# Editing a minibinder against Protein UXT

The starting design is a 92-residue helical minibinder that rests mainly its fourth helix against the strands and a neighboring helix of the target, Protein UXT.

Target sequence: MLGEQQVQQKVLQYEAFISDVLQRDLQKVLEQRDEVYEKIAQYLQLKNVIERLQETGGQKLTTQVDLGCNFYVSAEVPDTTTIFVAVGYGFFVELTLPEALIFIEKKNKLLTELSETLTKDSAKIKANIRMVLEGLRELQDIKDLPDDTRRDIMM

Starting binder: GAMEILREAVRAALERAVRSGSYRVAREAAEEVAESAARLLGGDEELLREFKRILKEVAREYLARNGDDIDKIFFILEVIELILEELSELRQ

This is the structural model for those sequences.
């Protein structure tokens, strides 16, 4: 009677730790990694645009600019031998197209290294979740949680 | 005053990072500048705009000085980015 109540309290504590701490930490790390992947993809897309500009030899570019509410104006870019790169917090630097490609390569290398670190961090959290779940199973004397509940906890 | 202190701190950080070619050194230098800026600027938004203008001026100086060396250009830009990111976090 008394031991069953203590086991029930420990089960609730472990379940709360998994859901409120470990799963939240895992979600944050995975979201950060997804943001890094998105930025890498944006730089690869930019690289393709720059390579196309190099093929034109820096010629004039004509495009349409979205003003909002489906209104567009024609715009002319008279010189594409350089571009302005946003380096954060409102700073722009003018680079030649070859310089911009080198910049992108270096930036993507750093972002890839960051994604690898975030992947390792997520693996550590997943291992901790498995360890706590195993402890929970031992505490309940092999009494299984419903399969749907276990899947939700594990994500 | 405080802006001249920060201007020289930014110059020193950029010089250190460019000479070293090391991400660890660049990050450490940027963090030191951001910490100093956070203390000296406090929550004053006008001083923050002035500091950003100083960052732009010093960055332009170093980009012009190193304009034919893309590796140095990259480190200059990374130090500026790191200063701004760390300062933003310290002001939260």

Binder Ile70, Phe74, Leu77, Ile80 and Leu84 form a hydrophobic stripe, while Asp71, Glu78 and Glu81 pair with target Lys106 and Lys107. All structures and outcomes here are computed predictions, unverified by measurement.

Each variant is compared with the template, the best design so far. Residues belong to the binder unless marked as the target's.

## Leu48 to Met, Phe74 to Gln, Ser88 to Phe

Q: What follows from these edits in helices 3 and 4?

A: Predicted binding is reduced, and no reliable pose emerges. Phe74 lay against target Phe103, Lys106, Lys107 and Leu110, whereas Leu48 and Ser88 hardly engaged. Replacing that ring with a polar amide is the likeliest cause, though untested alone.

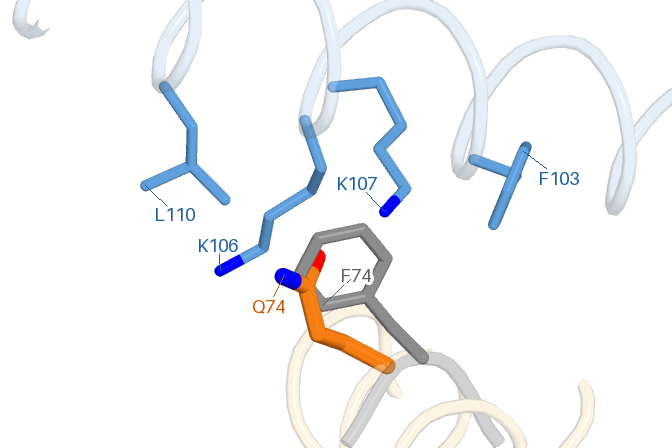
Phe74 to Gln, with the old side chain gray, the new orange, and target Phe103, Lys106, Lys107 and Leu110 blue. These views use one predicted model apiece and draw its polar contacts as dashes; only those that persist from model to model count as bonds in the text.

## Tyr23 to Val

Q: What does a smaller side chain do in helix 2?

A: The predicted effect is positive. Valine keeps tyrosine's contact with target Leu110, although Ile80 leaves target Phe91. A compact aliphatic group may fit more easily beside that leucine. Val23 enters the template.

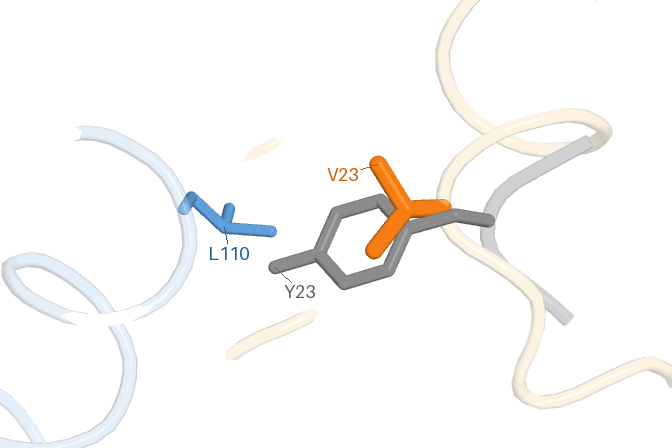
Tyr23 to Val beside target Leu110.

## Gly67 to Lys

Q: How does lysine fare in the loop before helix 4?

A: It is predicted to be very harmful. Gly67 only grazed target Glu99, and the variant has no dependable pose, so contacts cannot explain the loss.

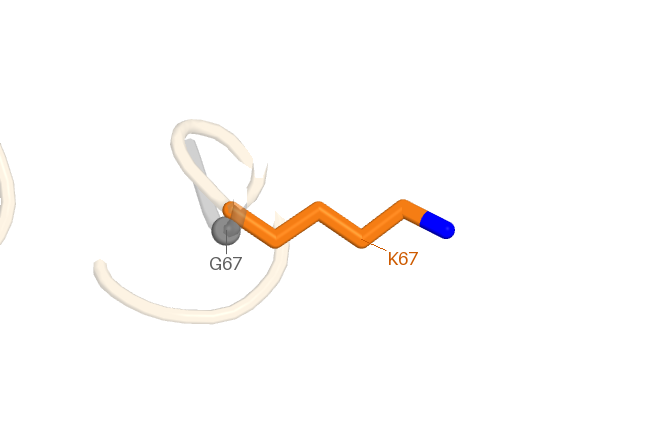
Gly67 to Lys laid onto the template's pose, with no target residue near enough to draw.

## Val23 to Ile, Gly67 to Thr

Q: What about two beta-branched replacements?

A: Predicted binding is essentially unchanged. Ile23 meets target Leu110 as valine did, and Thr67 makes no lasting contact. Extra packing elsewhere, on target Tyr89 and Leu95, brings no net gain, and the template stays.

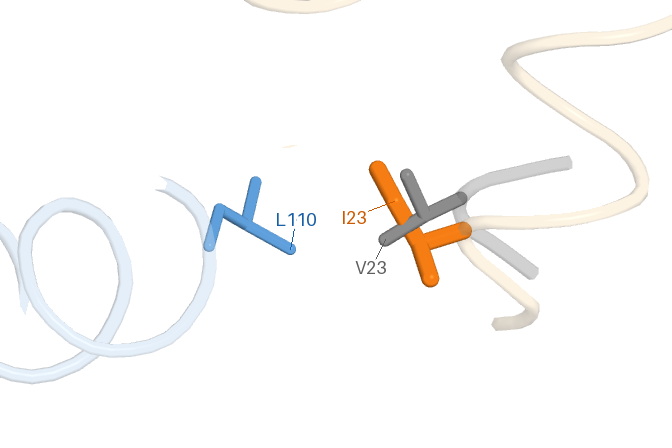
Val23 to Ile beside target Leu110.

## Val23 to Phe, Lys56 to Asn

Q: How do a ring in helix 2 and an amide in helix 3 combine?

A: The predicted effect is negative. Both positions keep their partners, target Leu110 and Phe91 respectively, but Ile70 loses target Glu99 and Ile102, and Leu77 loses target Phe103. Either edit may shift helix 4.

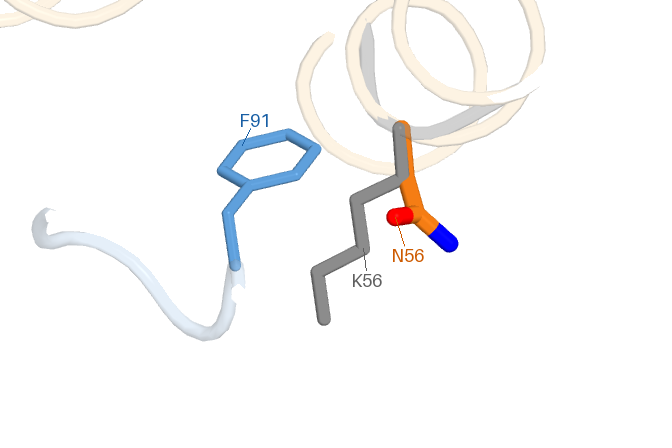
Lys56 to Asn near target Phe91, with the old binder laid onto the new pose.

## Val23 to Ile, Ile70 to Gln

Q: And if Ile23 comes with glutamine early in helix 4?

A: The pair is predicted to be harmful, leaving the pose uncertain. Ile70 packed against target Glu99 and Ile102. Since Ile23 was tolerated earlier, suspicion falls on polar glutamine in a hydrophobic spot.

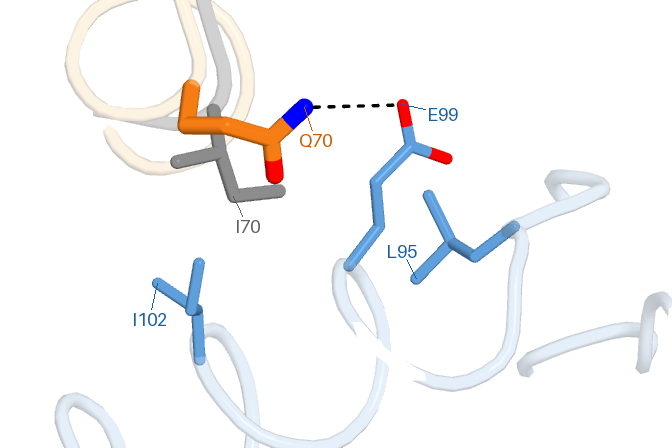
Ile70 to Gln near target Leu95, Glu99 and Ile102.

## Lys52 to Ile, Lys56 to Thr

Q: What happens when helix 3 gives up two positive charges?

A: This is predicted to be harmless, with no gain to carry forward. Ile52 takes over the contact with target Tyr89, and Thr56 that with target Phe91. The lysines apparently contributed through their carbon chains.

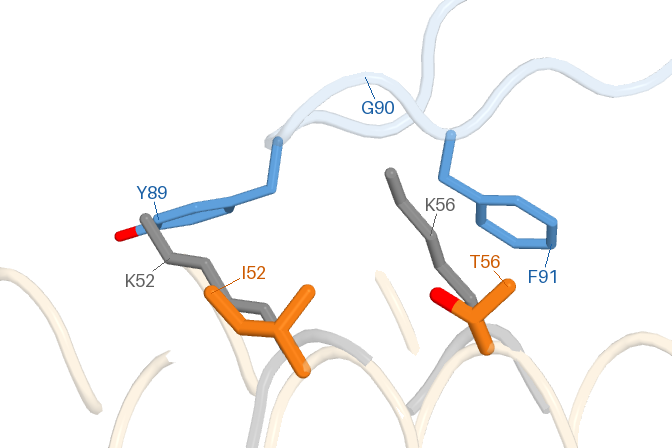
Lys52 to Ile and Lys56 to Thr near target Tyr89, Gly90 and Phe91.

## Arg60 to Asn, Ile80 to Phe

Q: What comes of shortening a side chain in helix 3 and enlarging one in helix 4?

A: Predicted binding is improved. Neither old residue held a steady contact. Now Asn60 touches target Phe91, and Phe80 reaches target Val87 and Phe91, plausibly filling a hydrophobic gap. Credit cannot be divided here, and both join the template.

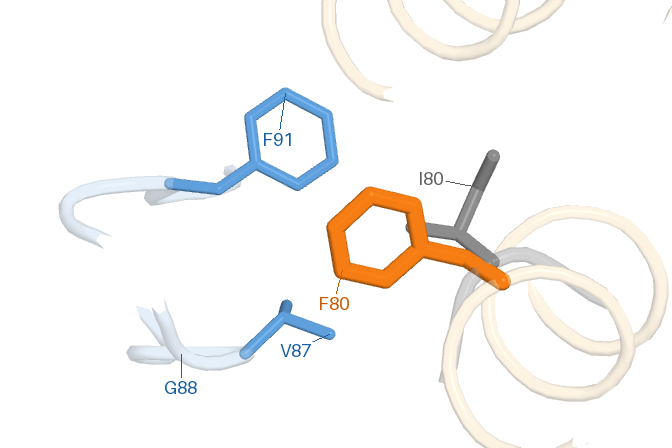
Ile80 to Phe near target Val87, Gly88 and Phe91.

## Lys56 to Arg, Ile73 to Leu, Leu77 to Ala

Q: How does this trio in helices 3 and 4 fare?

A: The predicted effect is strongly negative, with no trustworthy pose. Lys56 lay on target Phe91, Ile73 brushed target Val93 and Leu95, and Leu77 covered target Val87, Val93 and Phe103. The combination may disturb central packing, but no single edit can be blamed.

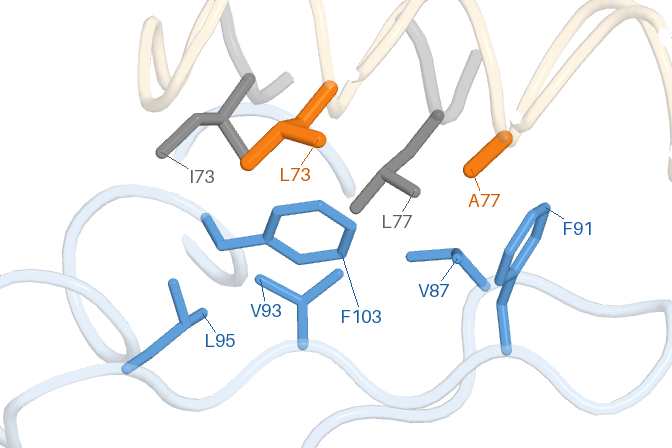
Ile73 to Leu and Leu77 to Ala near target Val87, Phe91, Val93, Leu95 and Phe103.

## Leu47 to Glu, Ile70 to Val

Q: What if helix 3 gains an acid while helix 4 loses a methyl group?

A: Predicted binding is reduced. Val70 retains target Glu99 and Ile102 and adds target Phe103, but Asn60 and Leu63 leave target Phe91. Position 47 stays off the interface, so any effect there is presumably indirect.

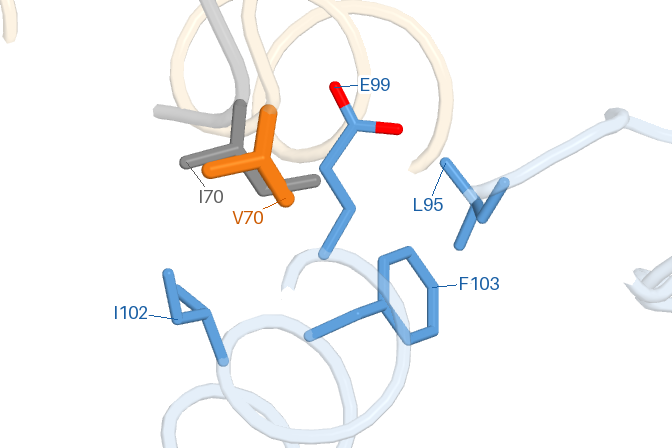
Ile70 to Val among target Leu95, Glu99, Ile102 and Phe103.

## Lys56 to Arg, Leu84 to Phe

Q: How do larger side chains do in helices 3 and 4?

A: They are predicted to be harmful. Arg56 keeps target Phe91 and adds a hydrogen bond to the backbone of target Tyr89, while Phe84 packs on that tyrosine as leucine did. These contacts leave the decline unexplained.

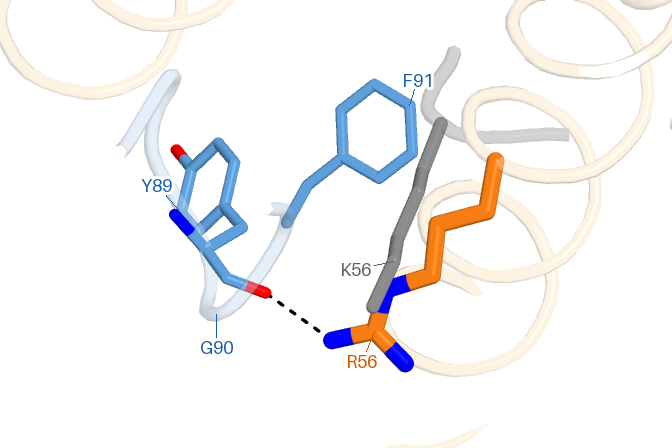
Lys56 to Arg near target Tyr89, Gly90 and Phe91.

## Gly67 to Lys, Ile70 to Val

Q: What happens when these two earlier edits meet?

A: The predicted effect is about neutral, so the template stands. Lys67 forms a salt bridge with target Glu94, and Val70 adds target Phe103. Possibly offsetting this, Val23 loses target Leu110, and Leu77 slides from target Val93 and Phe103 toward target Tyr89.

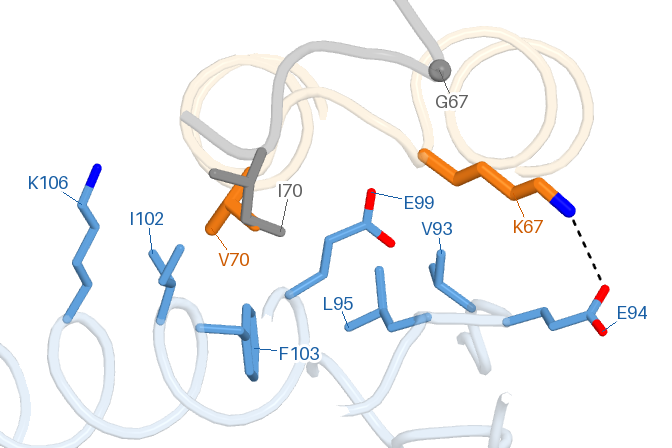
Gly67 to Lys and Ile70 to Val near target Glu94, Glu99, Ile102 and Phe103.

## Gly67 to Lys, Ser88 to Glu

Q: And Lys67 with an acid late in helix 4?

A: This pairing is predicted to be helpful, and both edits are kept. Lys67 again bridges to target Glu94, while Glu88, like serine, has no steady partner. Complementary charge may help, but lysine alone fared badly on an earlier template, so its value seems to depend on context.

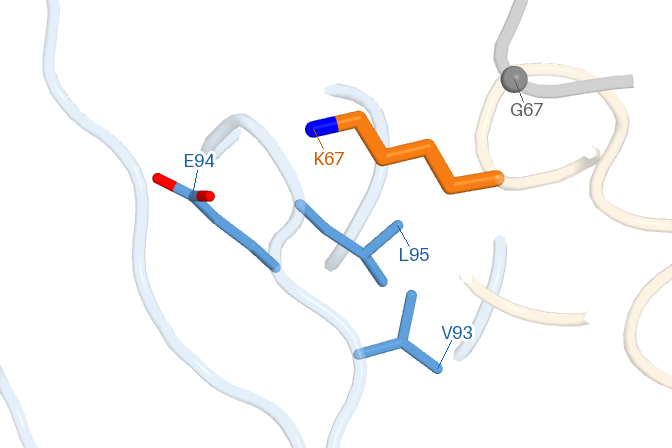
Gly67 to Lys near target Val93, Glu94 and Leu95.

## Asp68 to Gly, Ile70 to Val, Leu77 to Ala

Q: What does trimming the loop and helix 4 do?

A: Predicted binding is improved, making this the template. Gly68 removes an acid near target Glu99, probably easing repulsion. Val70 trades target Leu95 for Glu99, and Ala77 trades target Tyr89 and Phe91 for Phe103. Val23 regains target Leu110, and Glu78 pairs with target Lys107. Val70 and Ala77 also appeared in poorer variants, so the credit stays with the combination.

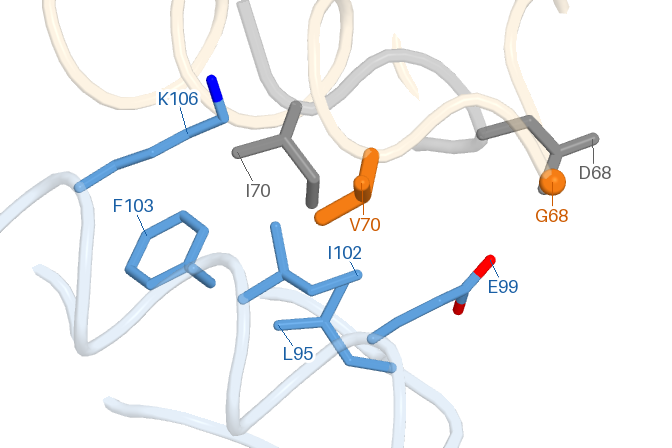
Asp68 to Gly and Ile70 to Val near target Glu99, Ile102 and Phe103.

## Lys56 to Trp, Ile73 to Phe

Q: What do new aromatic rings in helices 3 and 4 bring?

A: Predicted binding is sharply reduced. Trp56 packs on target Phe91, which lysine only skimmed, and Phe73 adds target Val93 to its contact with target Leu95. However, Glu81 and Glu85 lose their salt bridges to target Lys39, suggesting that the bulk displaces the binder.

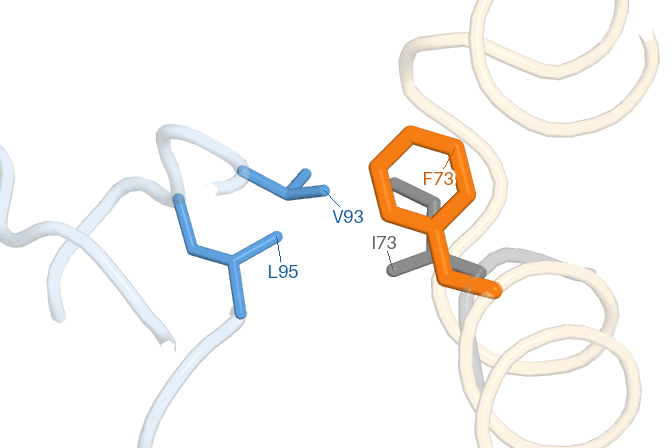
Ile73 to Phe beside target Val93 and Leu95.

## Asp71 to Glu, Leu84 to Ala

Q: What about a longer acid and a shorter hydrophobe in helix 4?

A: The predicted effect is negative. Glu71 preserves the salt bridge to target Lys106, and Ala84 still touches target Tyr89. But Glu85 and Glu88 lose that tyrosine, and Glu81 loses target Lys39. Leucine's bulk may help seat this end, though neither edit is isolated.

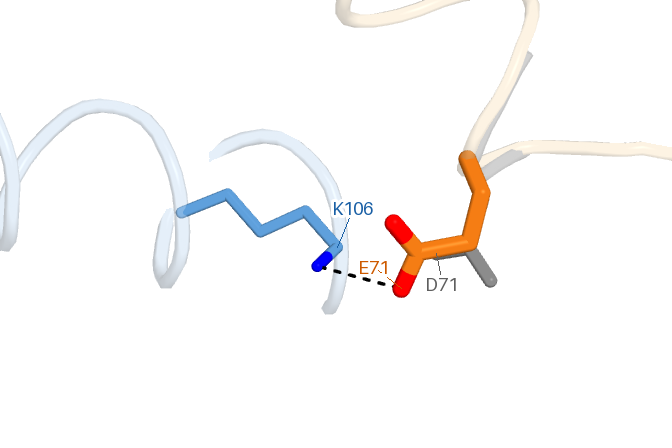
Asp71 to Glu beside target Lys106.

## Phe80 to Ala

Q: What happens with only a methyl group at this helix 4 position?

A: The edit is predicted to be harmful. Alanine still touches target Phe91, presumably burying less of it. Lys56 gains contacts with target Gly90 and Phe91, while Glu88 loses its hydrogen bond to target Tyr89. This single edit supports a role for the ring.

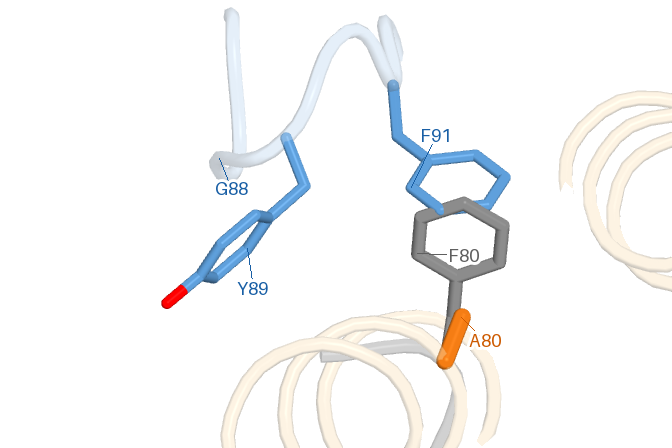
Phe80 to Ala near target Gly88, Tyr89 and Phe91.

## Gly68 to Asp, Phe80 to Ile

Q: What if two starting residues return?

A: Predicted binding is reduced. Asp68 makes no stable contact, Ile80 stays on target Phe91, and Glu81 loses target Lys39. The returning charge, the missing ring or both could be responsible.

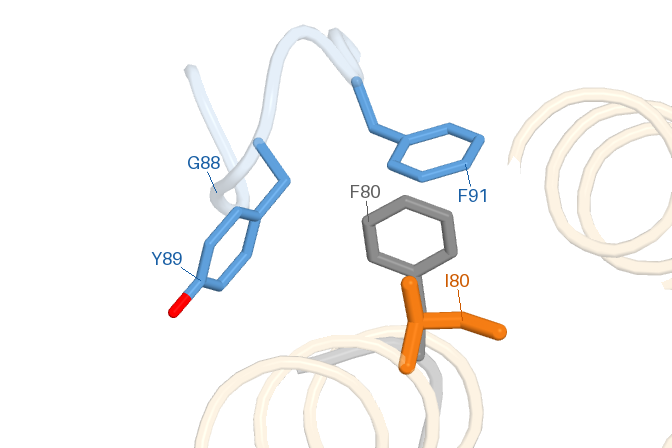
Phe80 to Ile near target Gly88, Tyr89 and Phe91.

## What UXT wants from a binder

The best design carries Val23, Asn60, Lys67, Gly68, Val70, Ala77, Phe80 and Glu88. Its modelled interface is confident, and predicted binding is greatly improved over the start.

Final binder: GAMEILREAVRAALERAVRSGSVRVAREAAEEVAESAARLLGGDEELLREFKRILKEVANEYLARNKGDVDKIFFIAEVFELILEELEELRQ

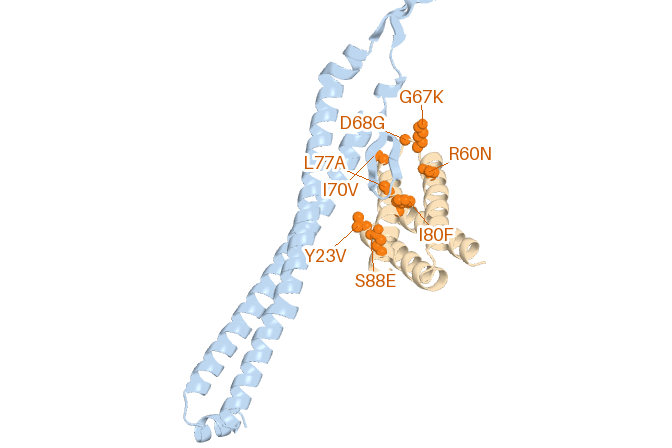
The final complex, with the target pale blue, the binder pale orange and side chains differing from the start as orange spheres.

The predictions favor a hydrophobic stripe along helix 4: Phe74 against target Phe103 and Leu110, Phe80 against target Phe91, and Leu84 against target Tyr89. Compact aliphatic residues suit position 23, beside target Leu110, and position 70, beside target Ile102. Ala77 works alongside Val70 and Gly68.

Acids border this stripe. Asp71 pairs with target Lys106, Glu78 and Glu81 with target Lys107, and Glu81 and Glu85 with target Lys39, while Glu88 hydrogen-bonds to target Tyr89.

The predictions argue against shrinking Phe80 and, less firmly because the edits came in groups, against polar residues at 70 or 74, an acid at 68, and added bulk at 56 and 73.